A binder for this site on bacterial 2-C-methyl-D-erythritol 2,4-cyclodiphosphate synthase faced a problem of mixed chemistry. It had to cover nonpolar side chains on a set of strands and their flanking loops without burying the neighboring polar and charged groups unpaired.

Target sequence: MPPDEKSAIVGAADTTSTHPQYPRTGIGYDSHRFAAGGPMLLGGVHVPSDVHLVGHSDSDAIAHALTDAILGACGQGDIGTLFPDTDPANANRDSIEMLKVSVSRAAACGFMVGNADVTVIAEVPKLAPHRNAIVAVLERATGGAVSVKAKTNEGMGWIGRAEGLACIAVVTLFPSRDRTSA

The starting design, a helical minibinder of 66 residues: SDQDEKENYMVFLQTVYDALGRQRQNLLRARRKAEAAGEPTELIDFAIANVERLMAIVKALIKANQ

Folding the sequences together gives this model.
């Protein structure tokens, strides 16, 4: 039975756990410099490439941007807070596992991933042949619907000079149906 | 340079706006599916409203930087 009476609000004695949970939107950004030698790891998939991404973890810019979007939407910090560069345990750490941690953090806050939209801005590599594999990995990791798009930067700036790439993720989190209200 | 910085900022803003637009379309499709199944749409409607508010903010930033 849906609670359509406003008087039910008067009986809310547990104020420490209660405030309305609404869908939230998060945005994440990550960029990495190229270094010589492939393959490139993107969205958990090794993509053929003459360059790879430099960083402290396995440098998966898609996983990182999506992780930040999820953490931001649920108010749980950012990837650098959860996985500090100064912790040697994070050297070459699997970014898909970090993404799964962010999903677990959202779940602990009462949220699930609904939709995610990932844009890779890069002159190289070509992602189109690998897009479906990347989507499958990300959907399995997040439990939500994921779309991935790639575009060049039209030759402009450091991205257009092929010095590195950037990734932007937008996510909508929905309240989980498994609420603990009694 | 100033020109490189402006170009990067405008690409960032446009990319975010476009991604929000795709999210909005995905949410509208989910809303139609929920309606057809007789399922509640209230949470989807909230998500659409959030995305639309963000799009308006980003559009204003794009306009202010043209």
């Amino acid at each position: 039975m849906p609670p359509d009476e406003k008087s039910a609000i008067v009986g809310a004695a547990d104020t420490t756990s209660t405030h309305p949970q609404y869908p939230r939107t998060g945005i994440g950004y990550d960029s990495h410099r190229f270094a010589a030698g492939g393959p490139m790891l993107l969205g958990g998939v090794h993509v053929p490439s003459d360059v790879h991404l430099v960083g402290h973890s396995d440098s998966d810019a898609i996983a990182h941007a999506l992780t930040d979007a999820i953490l931001g939407a649920c108010g749980q910090g950012d990837i650098g807070t959860l996985f500090p560069d100064t912790d040697p345990a994070n050297a070459n750490r699997d970014s898909i596992e970090m993404l799964k941690v962010s999903v677990s953090r959202a779940a602990a806050c009462g949220f699930m991933v609904g939709n995610a939209d990932v844009t890779v801005i890069a002159e190289v590599p070509k992602l189109a042949p690998h897009r479906n594999a990347i989507v499958a990995v990300l959907e399995r990791a997040t439990g939500g619907a994921v779309s991935v798009k790639a575009k060049t930067n039209e030759g402009m700036g450091w991205i257009g000079r092929a010095e590195g790439l950037a990734c932007i993720a937008v996510v909508t989190l929905f309240p989980s149906r498994d609420r603990t209200s009694a | 340079s100033d020109q490189d910085e402006k170009e990067n900022y405008m690409v960032f803003l446009q990319t975010v706006y476009d991604a929000l637009g795709r999210q909005r379309q995905n949410l509208l499709r989910a809303r139609r599916k929920a309606e057809a199944a007789g399922e509640p749409t209230e949470l989807i409607d909230f998500a659409i409203a959030n995305v639309e508010r963000l799009m308006a903010i980003v559009k204003a930033l794009i306009k202010a930087n043209q």

Every structure and binding outcome here came from computation, with nothing measured. Each round applied one or more swaps to the template, meaning the best binder up to that point.

Round 1 made the swap Q23->K in helix 1, which was predicted to impair binding severely. The glutamine had rested against target N115 and V170 and hydrogen-bonded to their backbone and to T172. With lysine, the binder could not be placed reliably. An amide both donates and accepts hydrogen bonds, whereas lysine only donates and brings a charge that was probably costly to bury.

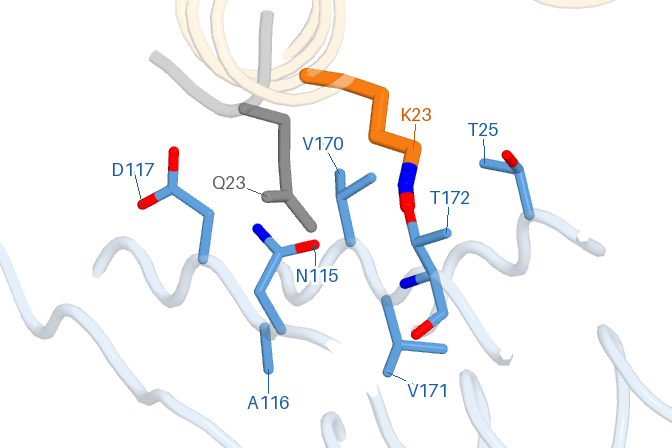
Q23->K, with the old side chain gray, the new one orange and target residues blue, including N115, V170 and T172. Throughout, dashed lines are the polar contacts of just the one model drawn; some don't hold up in repeat predictions, and the text doesn't count them.

In round 2, L43->D in helix 2 also greatly impaired predicted binding. The leucine had lain against target P23, and the variant had no dependable bound arrangement. A short, charged side chain was likely a poor partner for the nonpolar proline ring.

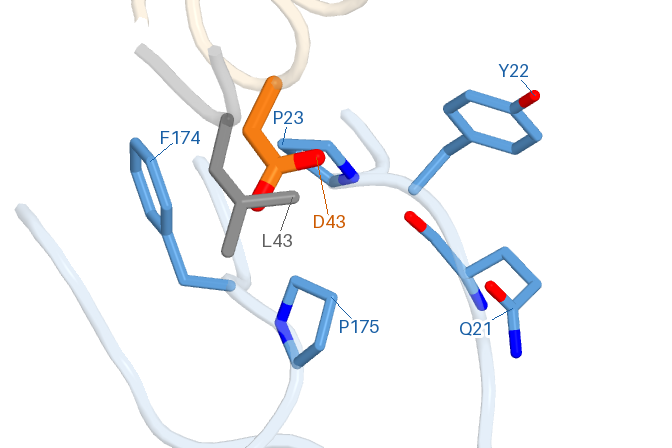
L43->D beside target P23, F174 and P175.

Round 3 combined D4->E, T15->Y and Q23->Y in helix 1, and predicted binding fell sharply. D4 had formed a salt bridge with target R161, T15 had touched target T119, I121 and I168, and Q23 had supplied its hydrogen bonds. No convincing complex emerged. The tyrosines may have crowded the strands, though this round could not separate the swaps.

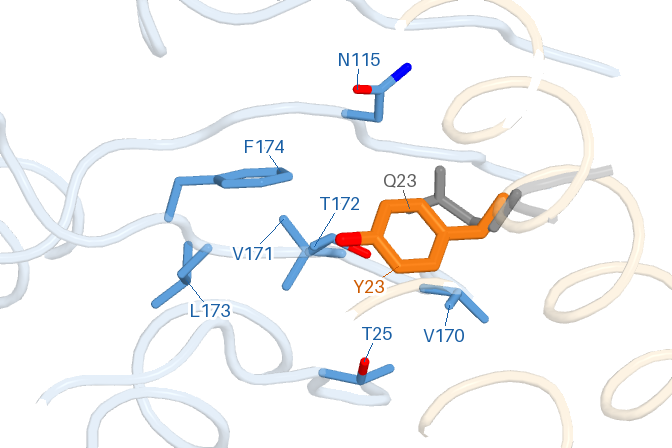
Q23->Y near target N115, V170 and T172, with the variant laid onto the template's pose.

Round 4 introduced A30->K in helix 1 and was predicted to improve binding greatly. Alanine had made no lasting contact, while lysine reached target F174, and binder L43 gained contact with target P175. The lysine's long hydrocarbon stem plausibly covered the aromatic ring while leaving its charge in water. This variant became the template.

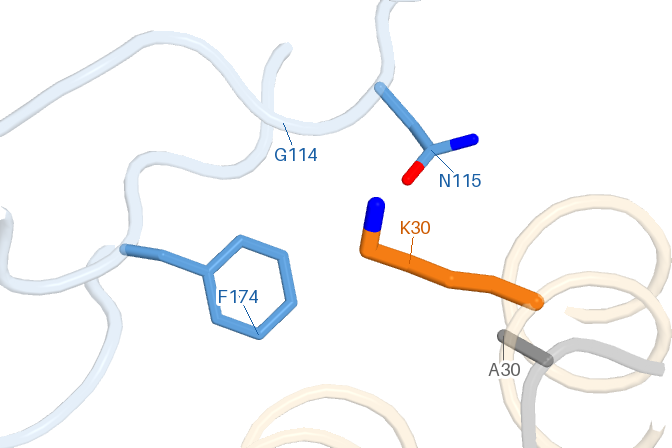
A30->K beside target G114, N115 and F174.

Together, K30->L, F46->I and N65->R in round 5 were predicted to impair binding. L30 still met target F174, I46 in helix 2 kept the phenylalanine's contacts with target Y22 and P23, and binder position 65 had no steady partner either way. The contacts did not explain the loss, and the template stayed.

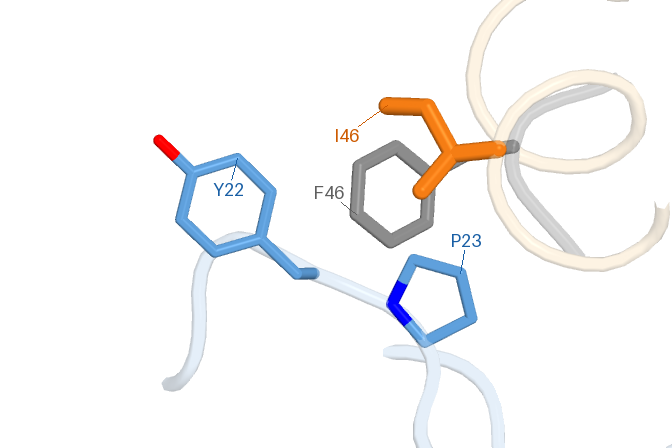
F46->I beside target Y22 and P23.

Round 6 paired L20->F with R22->L in helix 1, at a heavy cost to predicted binding. L20 had touched target V170. R22 had formed a salt bridge with target D117 and a hydrogen bond to T119, while lying near the like charge of K149. The variant's placement was uncertain, perhaps because phenylalanine was too bulky or leucine left D117 without a polar partner.

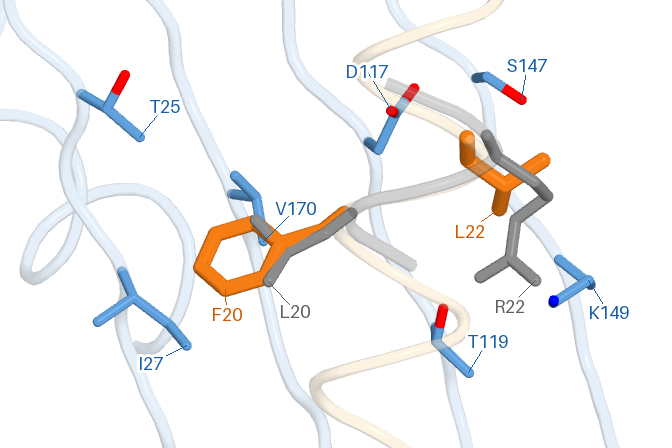
R22->L and L20->F near target D117, T119, K149 and V170.

Q23->Y, alone in round 7, was predicted to impair binding severely. The template's glutamine had sat against target N115 and V170, hydrogen-bonding to the N115 backbone and T172. Tyrosine gave no reliable complex, suggesting that its ring could not reproduce the amide's fit. This swap might therefore have been enough to cause the loss in round 3.

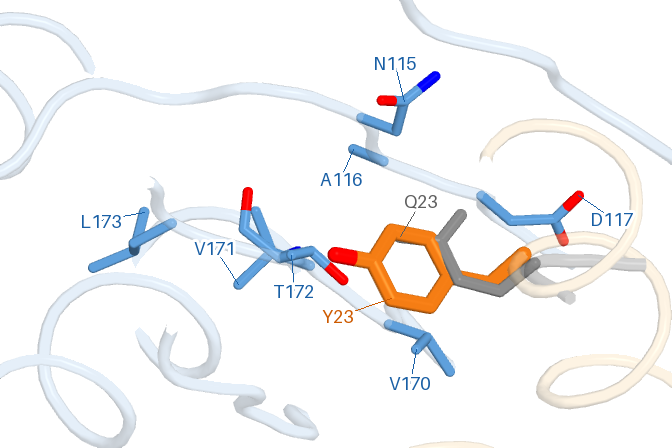
Q23->Y superimposed on the template's pose, near target N115, V170 and T172.

Round 8 brought V11->S, Q23->R and A47->V, and predicted binding was much poorer. V11 had contacted target N153, A47 had lain against target P23, and Q23 had linked target N115 and T172. The variant found no clear seat. Losing the glutamine was a likely cause, although the other swaps could have contributed.

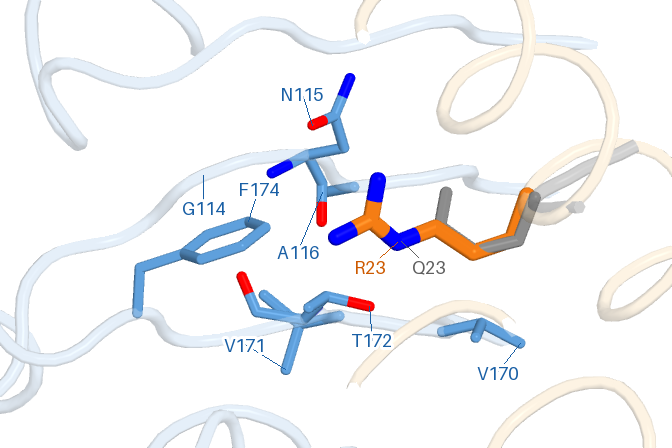
Q23->R overlaid on the template's pose, near target N115, V170 and T172.

With N50->W in helix 2, round 9 strongly impaired predicted binding. The asparagine had hydrogen-bonded to the backbone of target P23, and the tryptophan variant could not be positioned with confidence. A large indole probably could not fit where the small amide had approached the main chain.

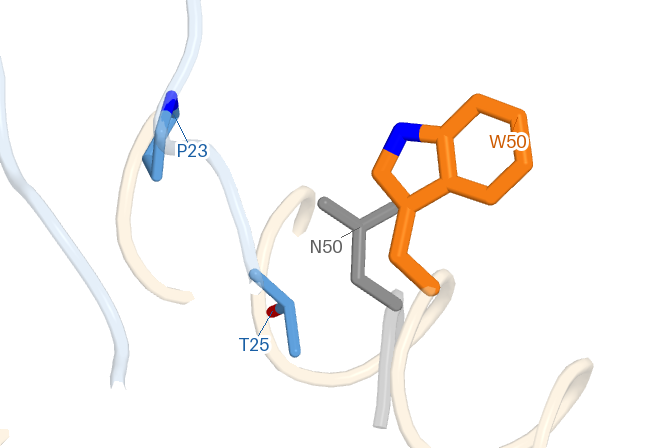
N50->W beside target P23 and T25.

Round 10 applied F12->L, R22->I and L43->I, a set predicted to impair binding greatly. F12 had covered target Y29 and I168, R22 had paired with target D117, and L43 had nestled against target P23, F174 and P175. No trustworthy complex remained. Altered nonpolar shapes, the missing salt bridge or both could have been responsible.

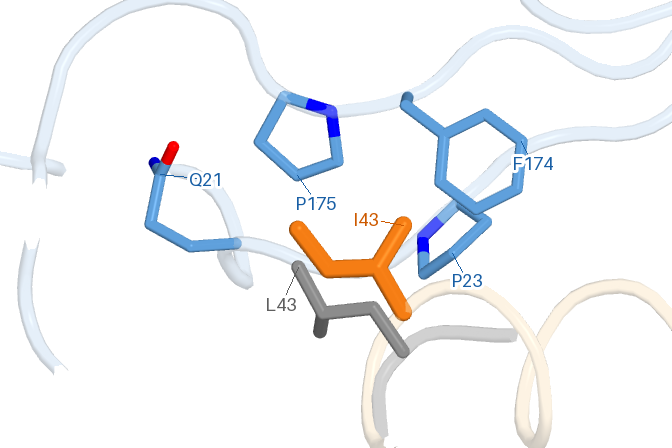
L43->I laid onto the template's pose, near target P23, F174 and P175.

In round 11, N8->D, M10->T and V11->A in helix 1 were predicted to improve binding. N8 had only grazed target N153, G157 and W158, whereas D8 hydrogen-bonded to N153. A11 gave up the valine's contact with N153 and brushed target M156, and binder position 10 had no stable contact before or after.

Elsewhere, binder K30 gained a hydrogen bond to target N115, while D4 lost its salt bridge to target R161 and T15 its contact with target T119. The helix may have settled better against the loop, but no single swap could be credited. All three entered the template.

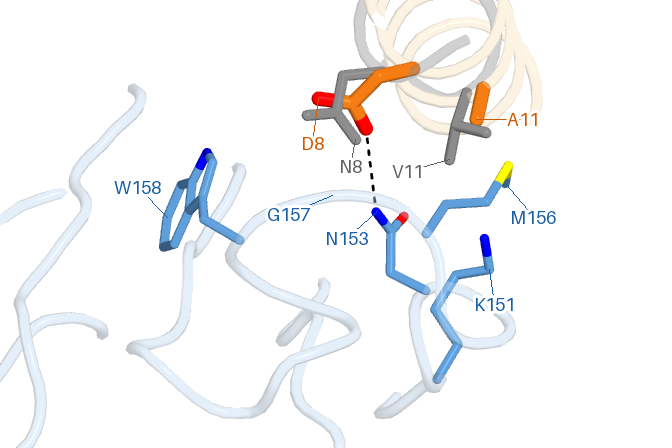
N8->D and V11->A near target N153, M156, G157 and W158.

Predicted binding dropped steeply in none of the template's own right; round 12 tested F12->G, K30->R and V51->Y, which were predicted to impair binding severely. F12 had contacted target Y29 and I168, K30 had engaged target N115 and F174, and V51 had just reached target T25. The variant lacked a well-defined placement. Glycine removes the aromatic surface and tends to destabilize helices, making it a plausible cause, though the bulkier residues may also have mattered.

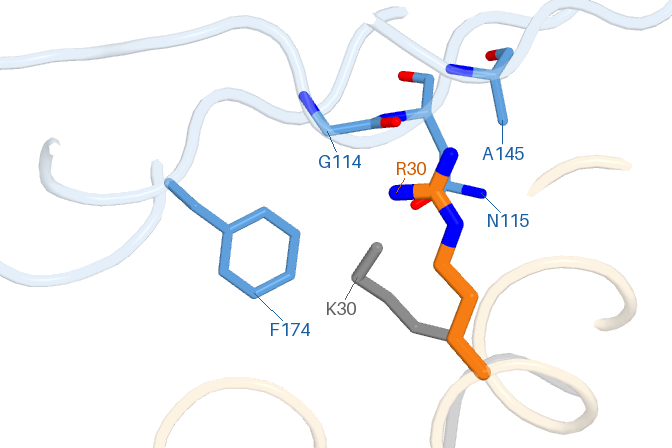
K30->R superimposed on the template's pose, near target N115 and F174.

Round 13 made D8->N and F46->Y, and predicted binding improved. The restored asparagine kept the hydrogen bond to target N153, so that bond needed no negative charge. Y46 lay against target Y22 and P23 as phenylalanine had, and binder K30 lost its hydrogen bond to target N115. These contacts left the gain unexplained. Both swaps were carried forward.

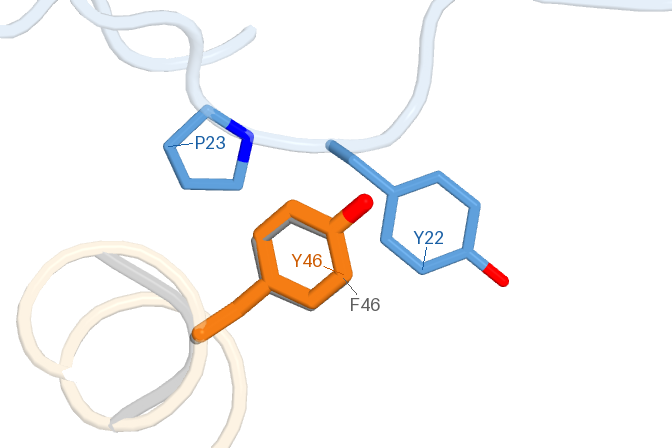
F46->Y beside target Y22 and P23.

R22->N in round 14 left predicted binding about the same. Asparagine still touched target D117 and K149 but formed no salt bridge. Binder F12 also lost contact with target I168, and N50 its hydrogen bond to the backbone of target P23. The salt bridge thus seemed dispensable with a polar replacement, perhaps because removing a positive charge near K149 offset the losses. The template kept R22.

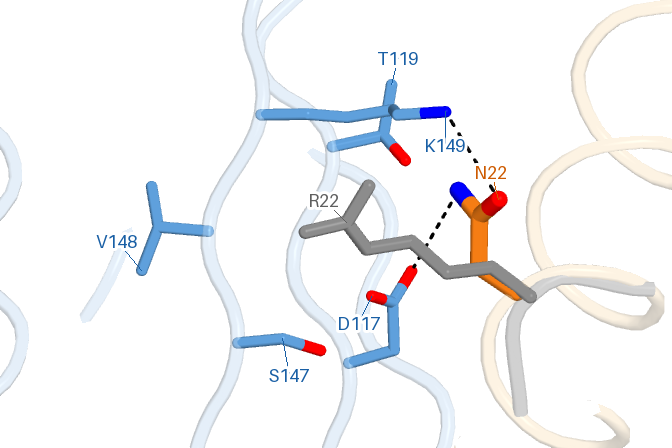
R22->N near target D117, T119, S147 and K149.

Round 15 joined N8->D to Q23->Y and was predicted to impair binding greatly. N8 had hydrogen-bonded to target N153, and Q23 to the target's N115 backbone and T172. No credible bound arrangement resulted. Since an earlier template had accommodated D8, tyrosine was the likelier cause.

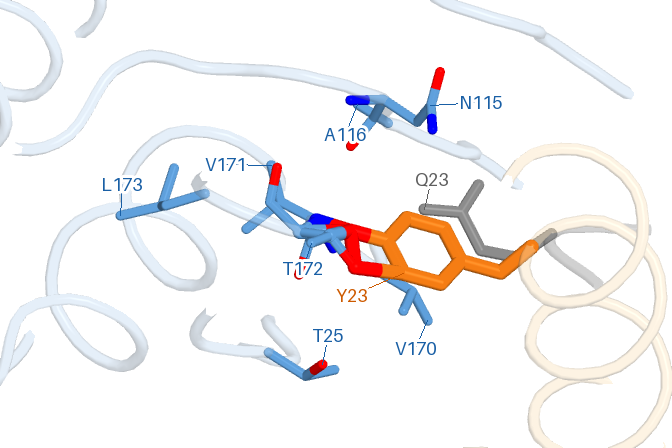
Q23->Y near target N115, V170 and T172.

The best design overall came from round 13. It differed from the start by M10->T, V11->A, A30->K and F46->Y, and was predicted to bind far better, with a confidently modelled interface.

Its sequence: SDQDEKENYTAFLQTVYDALGRQRQNLLRKRRKAEAAGEPTELIDYAIANVERLMAIVKALIKANQ

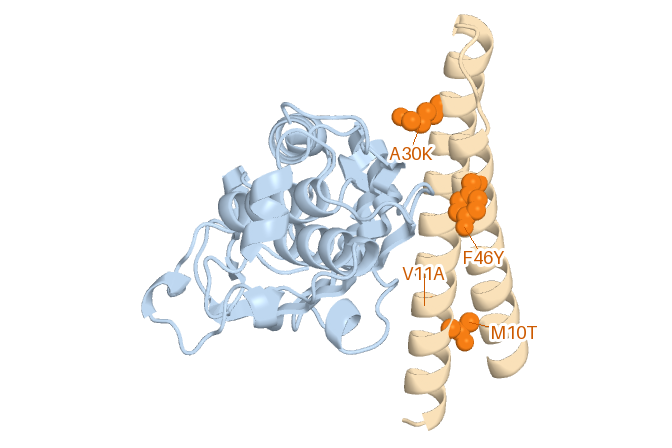
The whole final complex, with the target pale blue, the binder pale orange and side chains that differ from the start as orange spheres.

The predictions favored a binder with well-placed amides surrounded by close nonpolar contact. Q23 served the target's N115 backbone and T172, N50 the backbone of target P23, and N8 target N153. Around them, the favored design set L43 against target P23, F174 and P175, the long stem of K30 against F174, and the aromatic F12 and Y46 against target Y29 and Y22 respectively. Single swaps supported the choices at binder positions 23, 30, 43 and 50, while evidence for the aromatics, L20 and a small residue at 11 came only from combinations. Binder position 22 accepted arginine or asparagine, and variants with nonpolar residues there fared poorly, though always alongside other swaps. The predictions argued most clearly against a positive or aromatic replacement for Q23, an acidic residue at 43 and a bulky ring at 50.